# Side-chain swaps in a nanobody against a Copia-like protein

The target is a retrotransposon Copia-like N-terminal domain-containing protein from Triticinae.

Target sequence: MSSSSSTVQASLGQVAEKLTRTNYVLWRAQVTPQLRGAGFFGYVDGTMPEPVKFLTTKDKDGKEEKTPNPLHPIWFREGQQVLGYLLNTLTKEVLVQVTSIA

Starting nanobody: QVQLVESGGGLAQAGGSLRLSCAASGRNLNRYVFAWFRQPPGKEREFVAAGSWSGSATYYADSVKGRFTISRDNAKNTVYLQMNSLKPEDTAVYYCAAVQKLYFNFGGDFDYWGQGTQVTVSS

Structure prediction before any mutation:
């Protein structure tokens, strides 16, 4: 077993049943409060949109300067871990459906 | 509302280590990104490191990558900056800062700041 694991998965509880074609309401009732309590739900409902990648400022000479926005990699990495958690709460049948190219 | 209090600064020799602490208080800390900034003597404040409260993501300025580590202890509501392989150019006042994730602009500004702690690295 690898010692590398998602901190998001360590912070969130397991669901009683993985998502099936028939239990969405119960699955959502378990997952949503955990995401809200951990402060992750904004990745799911879109209220934490992608930040700008670069900040534009002026130096003391008035020249425009672009610097990396440190919040962008934080947003991206944490959002990807939340996605990974959600995918791990799906049954294999549901997972195939959401990952297939129609 | 978040309040931030830094500690752990002091004098270190080049090649040494220090660990800074940032005690955070407030509601819903899990909705925040925490960061360390520093202001060297006579220079503008610059970014050092950032991390989510969950510990799921971190980001470092190139000048400290590989030498500094941001971490946290959620039971103590404390964010840390472990500073290894210190150099004289790391001399600065170090500030802890926080921004709520819902306000990622957005402009990269941090809303809450501590008072700062002095780090001095002698050659």
């Amino acid at each position: 077993m690898s010692s590398s694991s998602s901190t998001v998965q360590a912070s969130l509880g397991q669901v009683a049943e993985k998502l099936t074609r028939t239990n969405y309401v119960l699955w959502r009732a378990q997952v949503t409060p955990q995401l809200r309590g951990a402060g992750f739900f904004g990745y799911v409902d879109g209220t934490m949109p992608e930040p700008v990648k670069f900040l534009t400022t002026k130096d003391k000479d008035g020249k425009e300067e672009k610097t990396p926005n440190p919040l962008h990699p934080i947003w991206f990495r944490e959002g990807q871990q939340v996605l990974g958690y959600l995918l791990n709460t799906l049954t294999k049948e549901v997972l195939v459906q959401v990952t297939s190219i129609a | 509302q978040v309040q931030l209090v830094e500690s752990g600064g002091g004098l270190a020799q080049a090649g040494g280590s220090l660990r800074l602490s940032c005690a955070a208080s407030g509601r819903n800390l899990n909705r925040y990104v925490f960061a360390w900034f520093r202001q060297p003597p006579g220079k503008e404040r610059e970014f050092v490191a950032a991390g989510s409260w969950s510990g799921s993501a971190t980001y470092y300025a190139d000048s400290v990558k590989g030498r500094f580590t941001i971490s946290r202890d959620n039971a103590k509501n404390t964010v840390y900056l472990q500073m290894n392989s210190l150099k004289p150019e790391d001399t600065a006042v170090y500030y802890c800062a926080a921004v709520q994730k819902l306000y990622f602009n957005f402009g990269g500004d941090f809303d809450y700041w501590g008072q700062g702690t002095q780090v001095t690295v002698s050659s």

The site centres on a target helix bearing nonpolar Pro70, Leu71 and Ile74, followed by acidic Glu78, with Phe40 and Met48 nearby. The nanobody meets it mainly through its CDR2 and CDR3 loops. Numbering is sequential along each chain, not by an antibody scheme.

None of these binders has been made or assayed; all structures and outcomes are computed. Each variant introduces swaps into the parent sequence, the best binder so far.

## 1. Ser52→His, Ser56→Asn

Both CDR2 serines hydrogen-bond to target Glu78, and the backbone of Ser56 bonds to target Gln81. What do larger polar side chains do here?

Result: The variant scores far below the parent sequence and cannot be placed reliably on the target. The space around Glu78 may be too tight for one or both.

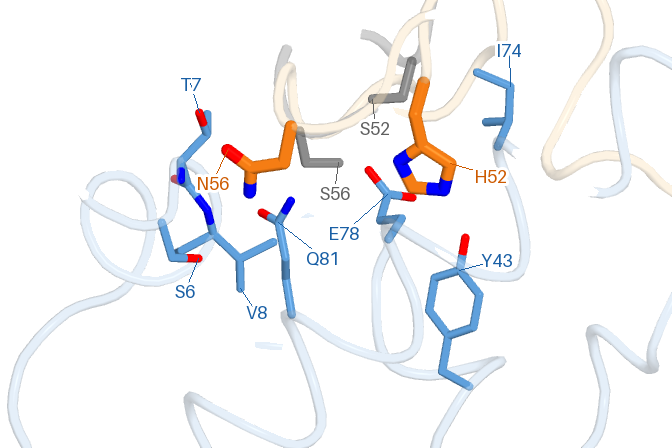
Ser52→His and Ser56→Asn overlaid on the parent pose near target Glu78 and Gln81, with old side chains gray, new ones orange and target residues blue. In every panel, a dashed line is a polar contact in that particular model; some don't hold up in repeat predictions, and the text doesn't count them.

## 2. Leu102→Phe, Phe106→Tyr, Gly108→Thr, Phe110→Arg

In CDR3, Leu102 rests against target Thr47 and Phe110 against target Leu71. Gly108 grazes the target, and Phe106 has no lasting contact. How does replacing all four fare?

Result: Computed binding goes down, and the binding geometry becomes uncertain. A charge beside nonpolar Leu71 is a plausible cost, though no swap is isolated.

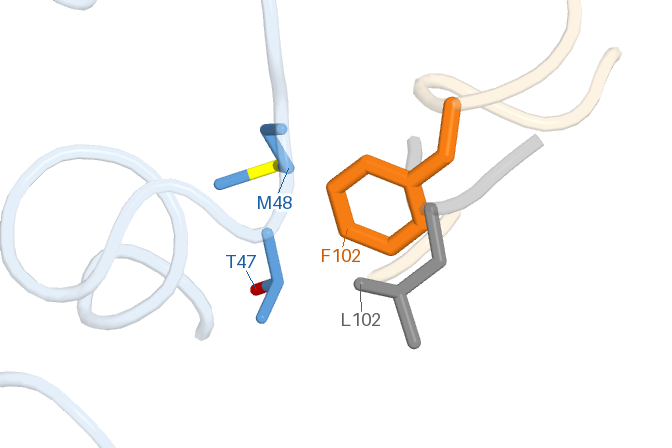
Leu102→Phe overlaid on the parent pose, with target Thr47 and Met48.

## 3. Ala50→Thr, Leu102→Asn

Binder Ala50 lies against target Ile74, and Leu102 against target Thr47. What if both become polar?

Result: The pair is predicted to be strongly deleterious, with no dependable arrangement of the complex. Either swap could disturb nonpolar packing.

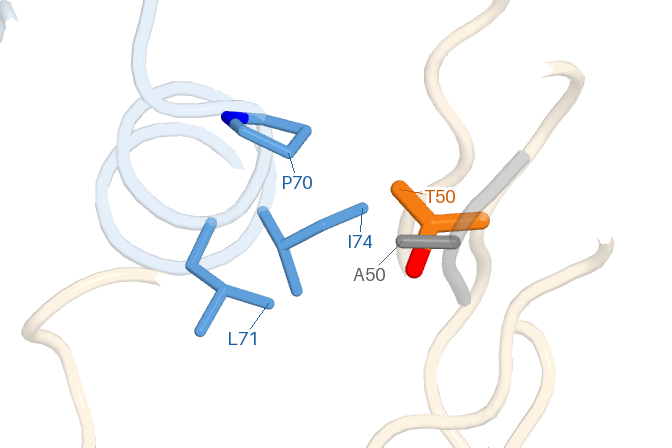
Ala50→Thr with target Pro70, Leu71 and Ile74.

## 4. Gly55→Ser

Gly55 in CDR2 only brushes target Thr7. What follows from giving it a small hydroxyl side chain?

Result: The modelled interface improves, and this variant becomes the parent sequence. Ser55 nestles against target Glu78 and hydrogen-bonds to it, while binder Ser54 and Ser56 give up their bonds to that residue. New bonds join Ser56 to target Gln81 and binder Asn30 to the backbone of target Ala38. Position 55 probably offers a hydroxyl a better approach to the carboxylate.

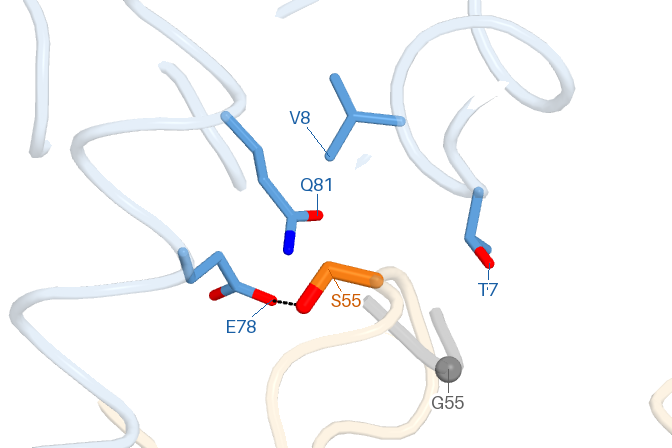
Gly55→Ser with target Thr7, Glu78 and Gln81.

## 5. Ser52→Val, Ser55→Asn, Tyr59→Ser, Gly107→Asp

Binder Ser52 and Ser55 bond to target Glu78, Tyr59 covers target Pro70, Pro73 and Ile74, and Gly107 skims target Leu55. How does the complex respond to these swaps?

Result: Computed binding goes down sharply, leaving no trustworthy model of the contacts. Losing the hydroxyls at Glu78, the aromatic cover on the helix, or both may be responsible.

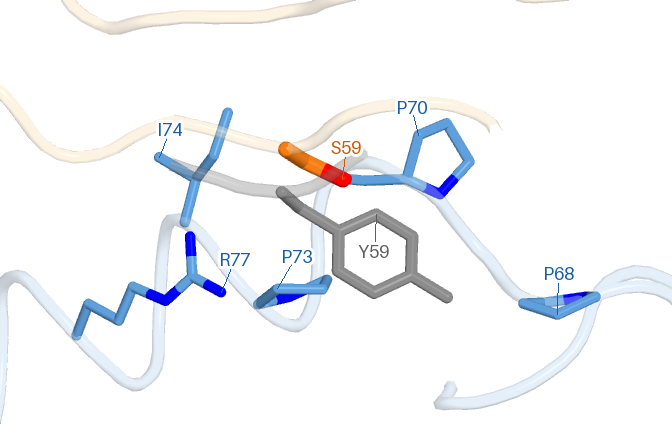
Tyr59→Ser with target Pro70, Pro73 and Ile74.

## 6. Ser55→Val

Binder Ser55 hydrogen-bonds to target Glu78. What does a branched, nonpolar residue do in its place?

Result: The swap is predicted to destabilize the complex. Val55 makes no persistent contact, and binder Ser56 trades its side-chain bond to target Gln81 for one to Glu78. That apparently cannot make up for the missing hydroxyl.

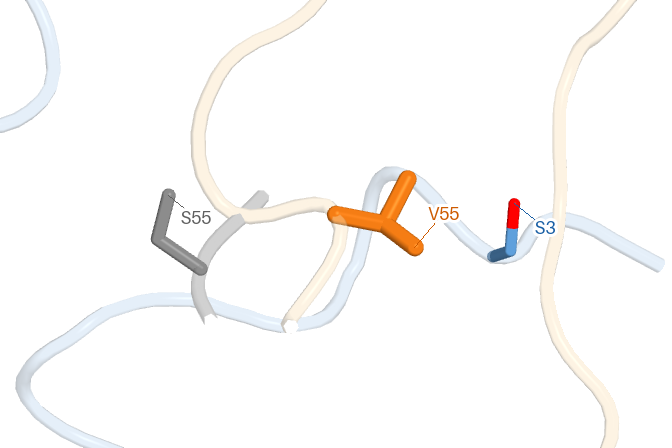
Ser55→Val near target Ser3, with the parent overlaid on the new pose.

## 7. Asn30→Gly, Ser55→Asn, Ser56→Pro, Gly108→Asn

Asn30 in CDR1 bonds to the target backbone at Gly37 and Ala38. Ser55 and Ser56 bond to target Glu78 and Gln81 respectively, while Gly108 makes only glancing contact. What is the combined effect?

Result: This variant scores far below the parent sequence, and its placement is unresolved. Glycine and proline lack hydrogen-bonding side chains, and proline may also distort CDR2.

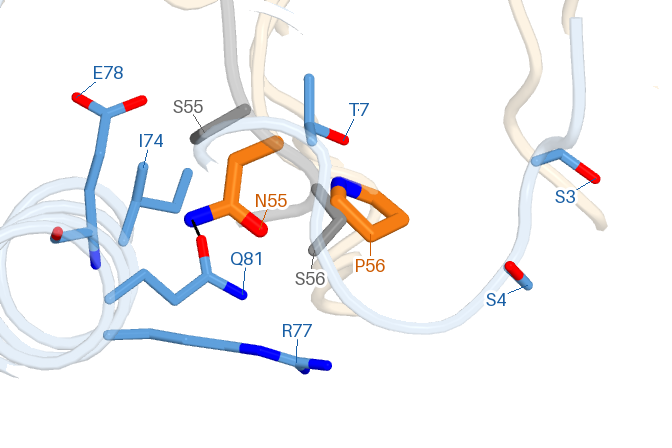
Ser55→Asn and Ser56→Pro with target Thr7, Glu78 and Gln81.

## 8. Ser55→Arg

Binder Ser55 bonds to the negatively charged target Glu78. What happens with a positive side chain here?

Result: Arginine is predicted to be strongly deleterious, and no reliable binding mode emerges. Despite its complementary charge, it is probably too long for a spot that serine already spans.

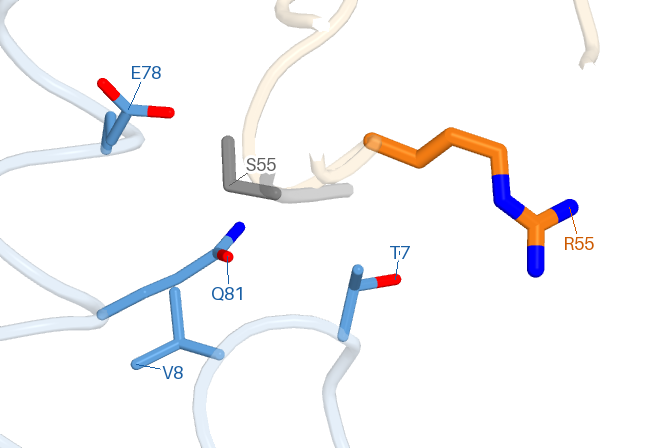
Ser55→Arg overlaid on the parent pose, with target Thr7, Glu78 and Gln81.

## 9. Val99→Thr

Val99 in CDR3 presses against target Leu71. How does a similarly shaped residue, with a hydroxyl replacing a methyl, compare?

Result: The modelled interface deteriorates severely, and the nanobody's position becomes uncertain. The likely cost is burying a polar group against leucine, whose side chain offers no hydrogen bond.

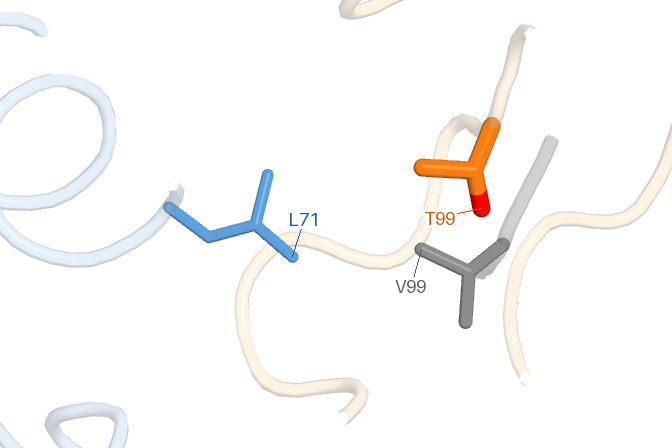
Val99→Thr with target Leu71.

## 10. Asn30→Thr, Ser56→Val, Tyr59→Asp, Lys101→Arg

Binder Asn30 bonds to the target backbone and Ser56 to target Gln81. Tyr59 lies over target Pro70, Pro73 and Ile74, while Lys101 touches target Met48 and forms a salt bridge with Glu78. Where do these swaps lead?

Result: They are predicted to destabilize the complex greatly, and the new contacts cannot be assigned. Aspartate seems poorly suited to the nonpolar patch, but any of the swaps could contribute.

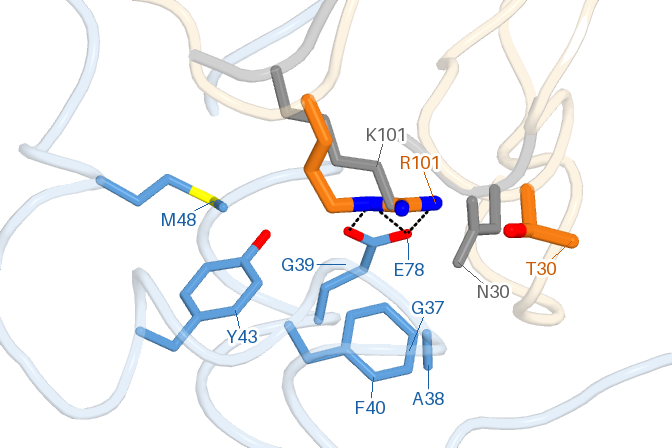
Lys101→Arg and Asn30→Thr with target Gly37, Ala38, Met48 and Glu78.

## 11. Leu102→Arg, Phe106→Ser

Binder Leu102 now only grazes target Pro49, and Phe106 has no regular partner on the target. What if both CDR3 residues turn polar?

Result: Computed binding goes up, and both swaps enter the parent sequence. Arg102 still only grazes Pro49, and Ser106 remains unengaged. Binder Phe104 gains contact with target Met48, while Asn30 loses its bond to target Ala38. The swapped residues' contacts do not explain the gain, which may be indirect.

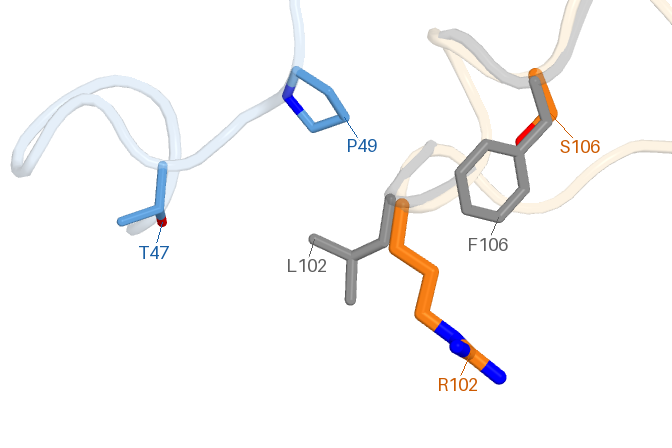
Leu102→Arg and Phe106→Ser with target Thr47 and Pro49.

## 12. Ser54→Tyr, Ser56→Asn, Lys101→Ile, Arg102→Met

Binder Ser54 sits against target Phe40, Ser56 bonds to target Gln81, Lys101 pairs with target Glu78, and Arg102 brushes target Pro49. How does this set compare?

Result: It scores far below the parent sequence, without a well-defined complex. Isoleucine cannot keep the salt bridge, and tyrosine may crowd Phe40.

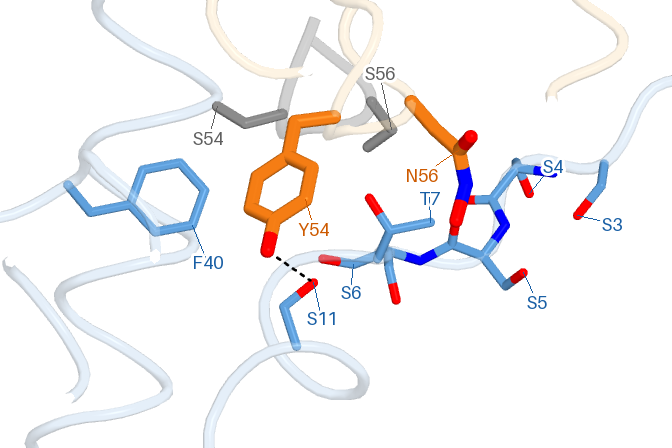
Ser56→Asn and Ser54→Tyr with target Thr7, Ser11 and Phe40.

## 13. Ser52→Arg, Ser54→Asn

Binder Ser52 bonds to target Glu78, and Ser54 touches target Phe40. What comes of enlarging both and adding a positive charge?

Result: Computed binding goes down steeply, and no convincing placement is found. As with histidine earlier, position 52 may lack room, although neither variant changes it alone.

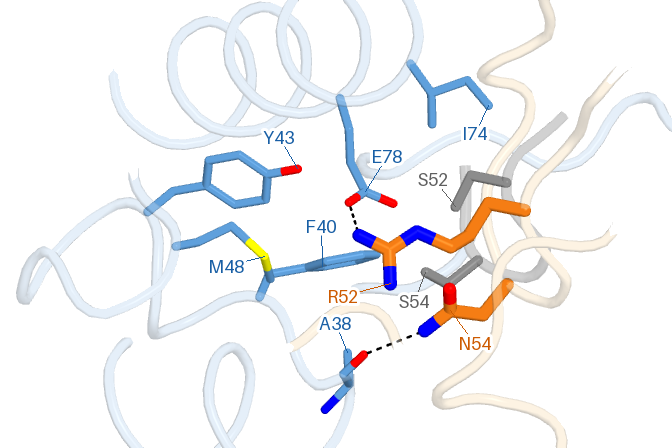
Ser54→Asn and Ser52→Arg with target Phe40, Ile74 and Glu78.

## 14. Lys101→Pro, Gly108→Ser

Binder Lys101 lies along target Met48 and bridges to Glu78, while Gly108 skims target Leu55, Asn69 and Leu71. What do proline and serine do here?

Result: The modelled interface deteriorates markedly. Pro101 keeps the Met48 contact but loses the salt bridge, and Ser108 merely grazes Leu71. Binder Phe104 loses its packing on target Met48 and Pro49, as does Asn105 on Pro49. Both the missing charge and a reshaped CDR3 could matter.

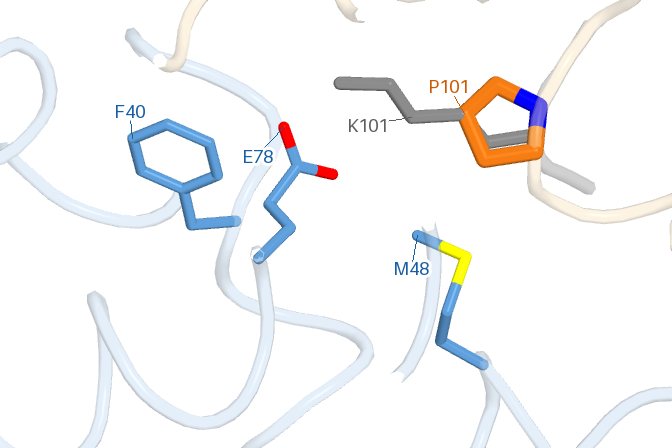
Lys101→Pro with target Phe40, Met48 and Glu78.

## 15. Arg31→Leu, Ser54→Ala, Ser56→Asp, Asn105→Asp

Arg31 in CDR1 has no lasting target contact. Binder Ser54 touches target Phe40, Ser56 bonds to target Gln81, and Asn105 rests on target Pro49. How does this combination fare?

Result: It is predicted to be beneficial and becomes the parent sequence. Leu31 reaches target Gly39, and Asp56 lies against target Thr7 and hydrogen-bonds to it. Ala54 and Asp105 keep their predecessors' contacts. A broader footprint may explain the gain, but no single swap can take the credit.

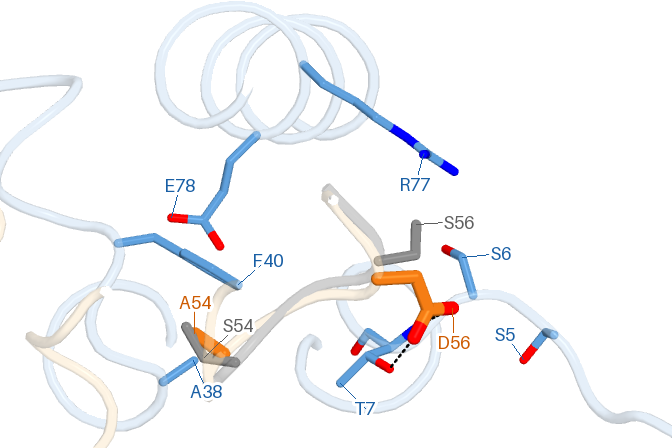
Ser56→Asp and Ser54→Ala with target Thr7, Phe40 and Glu78.

## 16. Ala54→Val

Binder Ala54 meets the ring of target Phe40. What does more nonpolar bulk do?

Result: The variant scores below the parent sequence. Val54 still touches Phe40 and binder Asp56 gains a bond to target Gln81, but binder Phe104 loses target Met48. Valine may be large enough to nudge the nanobody out of its fit.

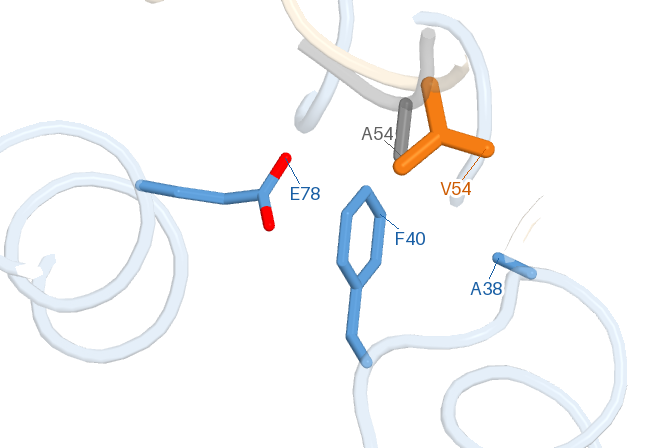
Ala54→Val with target Ala38, Phe40 and Glu78.

## 17. Gly108→Arg, Phe110→Tyr

Binder Gly108 lightly touches target Leu55, Asn69 and Leu71, and Phe110 leans on that same Leu71. What happens when both become larger and more polar?

Result: The swaps are predicted to destabilize the complex severely. Arg108 finds no stable partner, Tyr110 scarcely reaches Leu71, and binder Phe104 loses target Met48 and Pro49. Added bulk or polarity probably loosens CDR3's fit around Leu71.

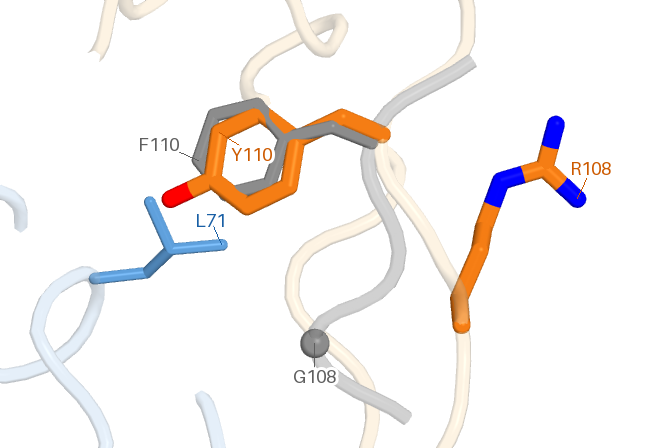
Gly108→Arg and Phe110→Tyr near target Leu71, with the parent overlaid on the new pose.

## Which design comes out best?

Variant 15 scores far above the starting nanobody, and its interface is predicted with confidence. It carries Arg31→Leu, Ser54→Ala, Gly55→Ser, Ser56→Asp, Leu102→Arg, Asn105→Asp and Phe106→Ser.

Final sequence: QVQLVESGGGLAQAGGSLRLSCAASGRNLNLYVFAWFRQPPGKEREFVAAGSWASDATYYADSVKGRFTISRDNAKNTVYLQMNSLKPEDTAVYYCAAVQKRYFDSGGDFDYWGQGTQVTVSS

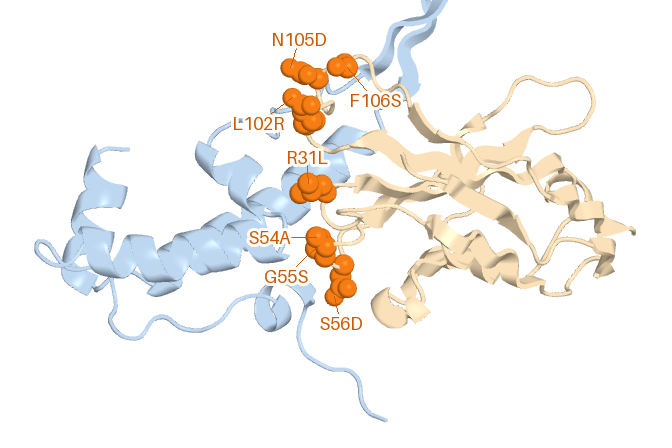
The final complex, with the target pale blue, the binder pale orange and side chains that differ from the start as orange spheres.

## What does this target want from a binder?

Around target Glu78, the predictions favor short hydroxyl side chains at binder positions 52 and 55, plus the salt bridge from Lys101. The evidence is cleanest at 55, where serine outscores glycine, valine and arginine in single swaps.

On the helix's nonpolar surface, they favor hydrophobic and aromatic partners: binder Val33, Val99, Phe104 and Phe110 around target Leu71, Ala50 and Ala57 against target Ile74, and Phe47 and Tyr59 over target Pro70. Of these, only Val99 is probed alone.

At the edges, the best model has Asn30 bonding to the target backbone and a small Ala54 beside target Phe40. Binder Leu31, Asp56, Arg102, Asp105 and Ser106 have support only in combinations.

The predictions argue against bulk at binder positions 54 and 55 and polarity at 99. Less directly, they also discourage enlarging 52 or 108, making 110 polar, and giving up the ring at 59 or the lysine at 101.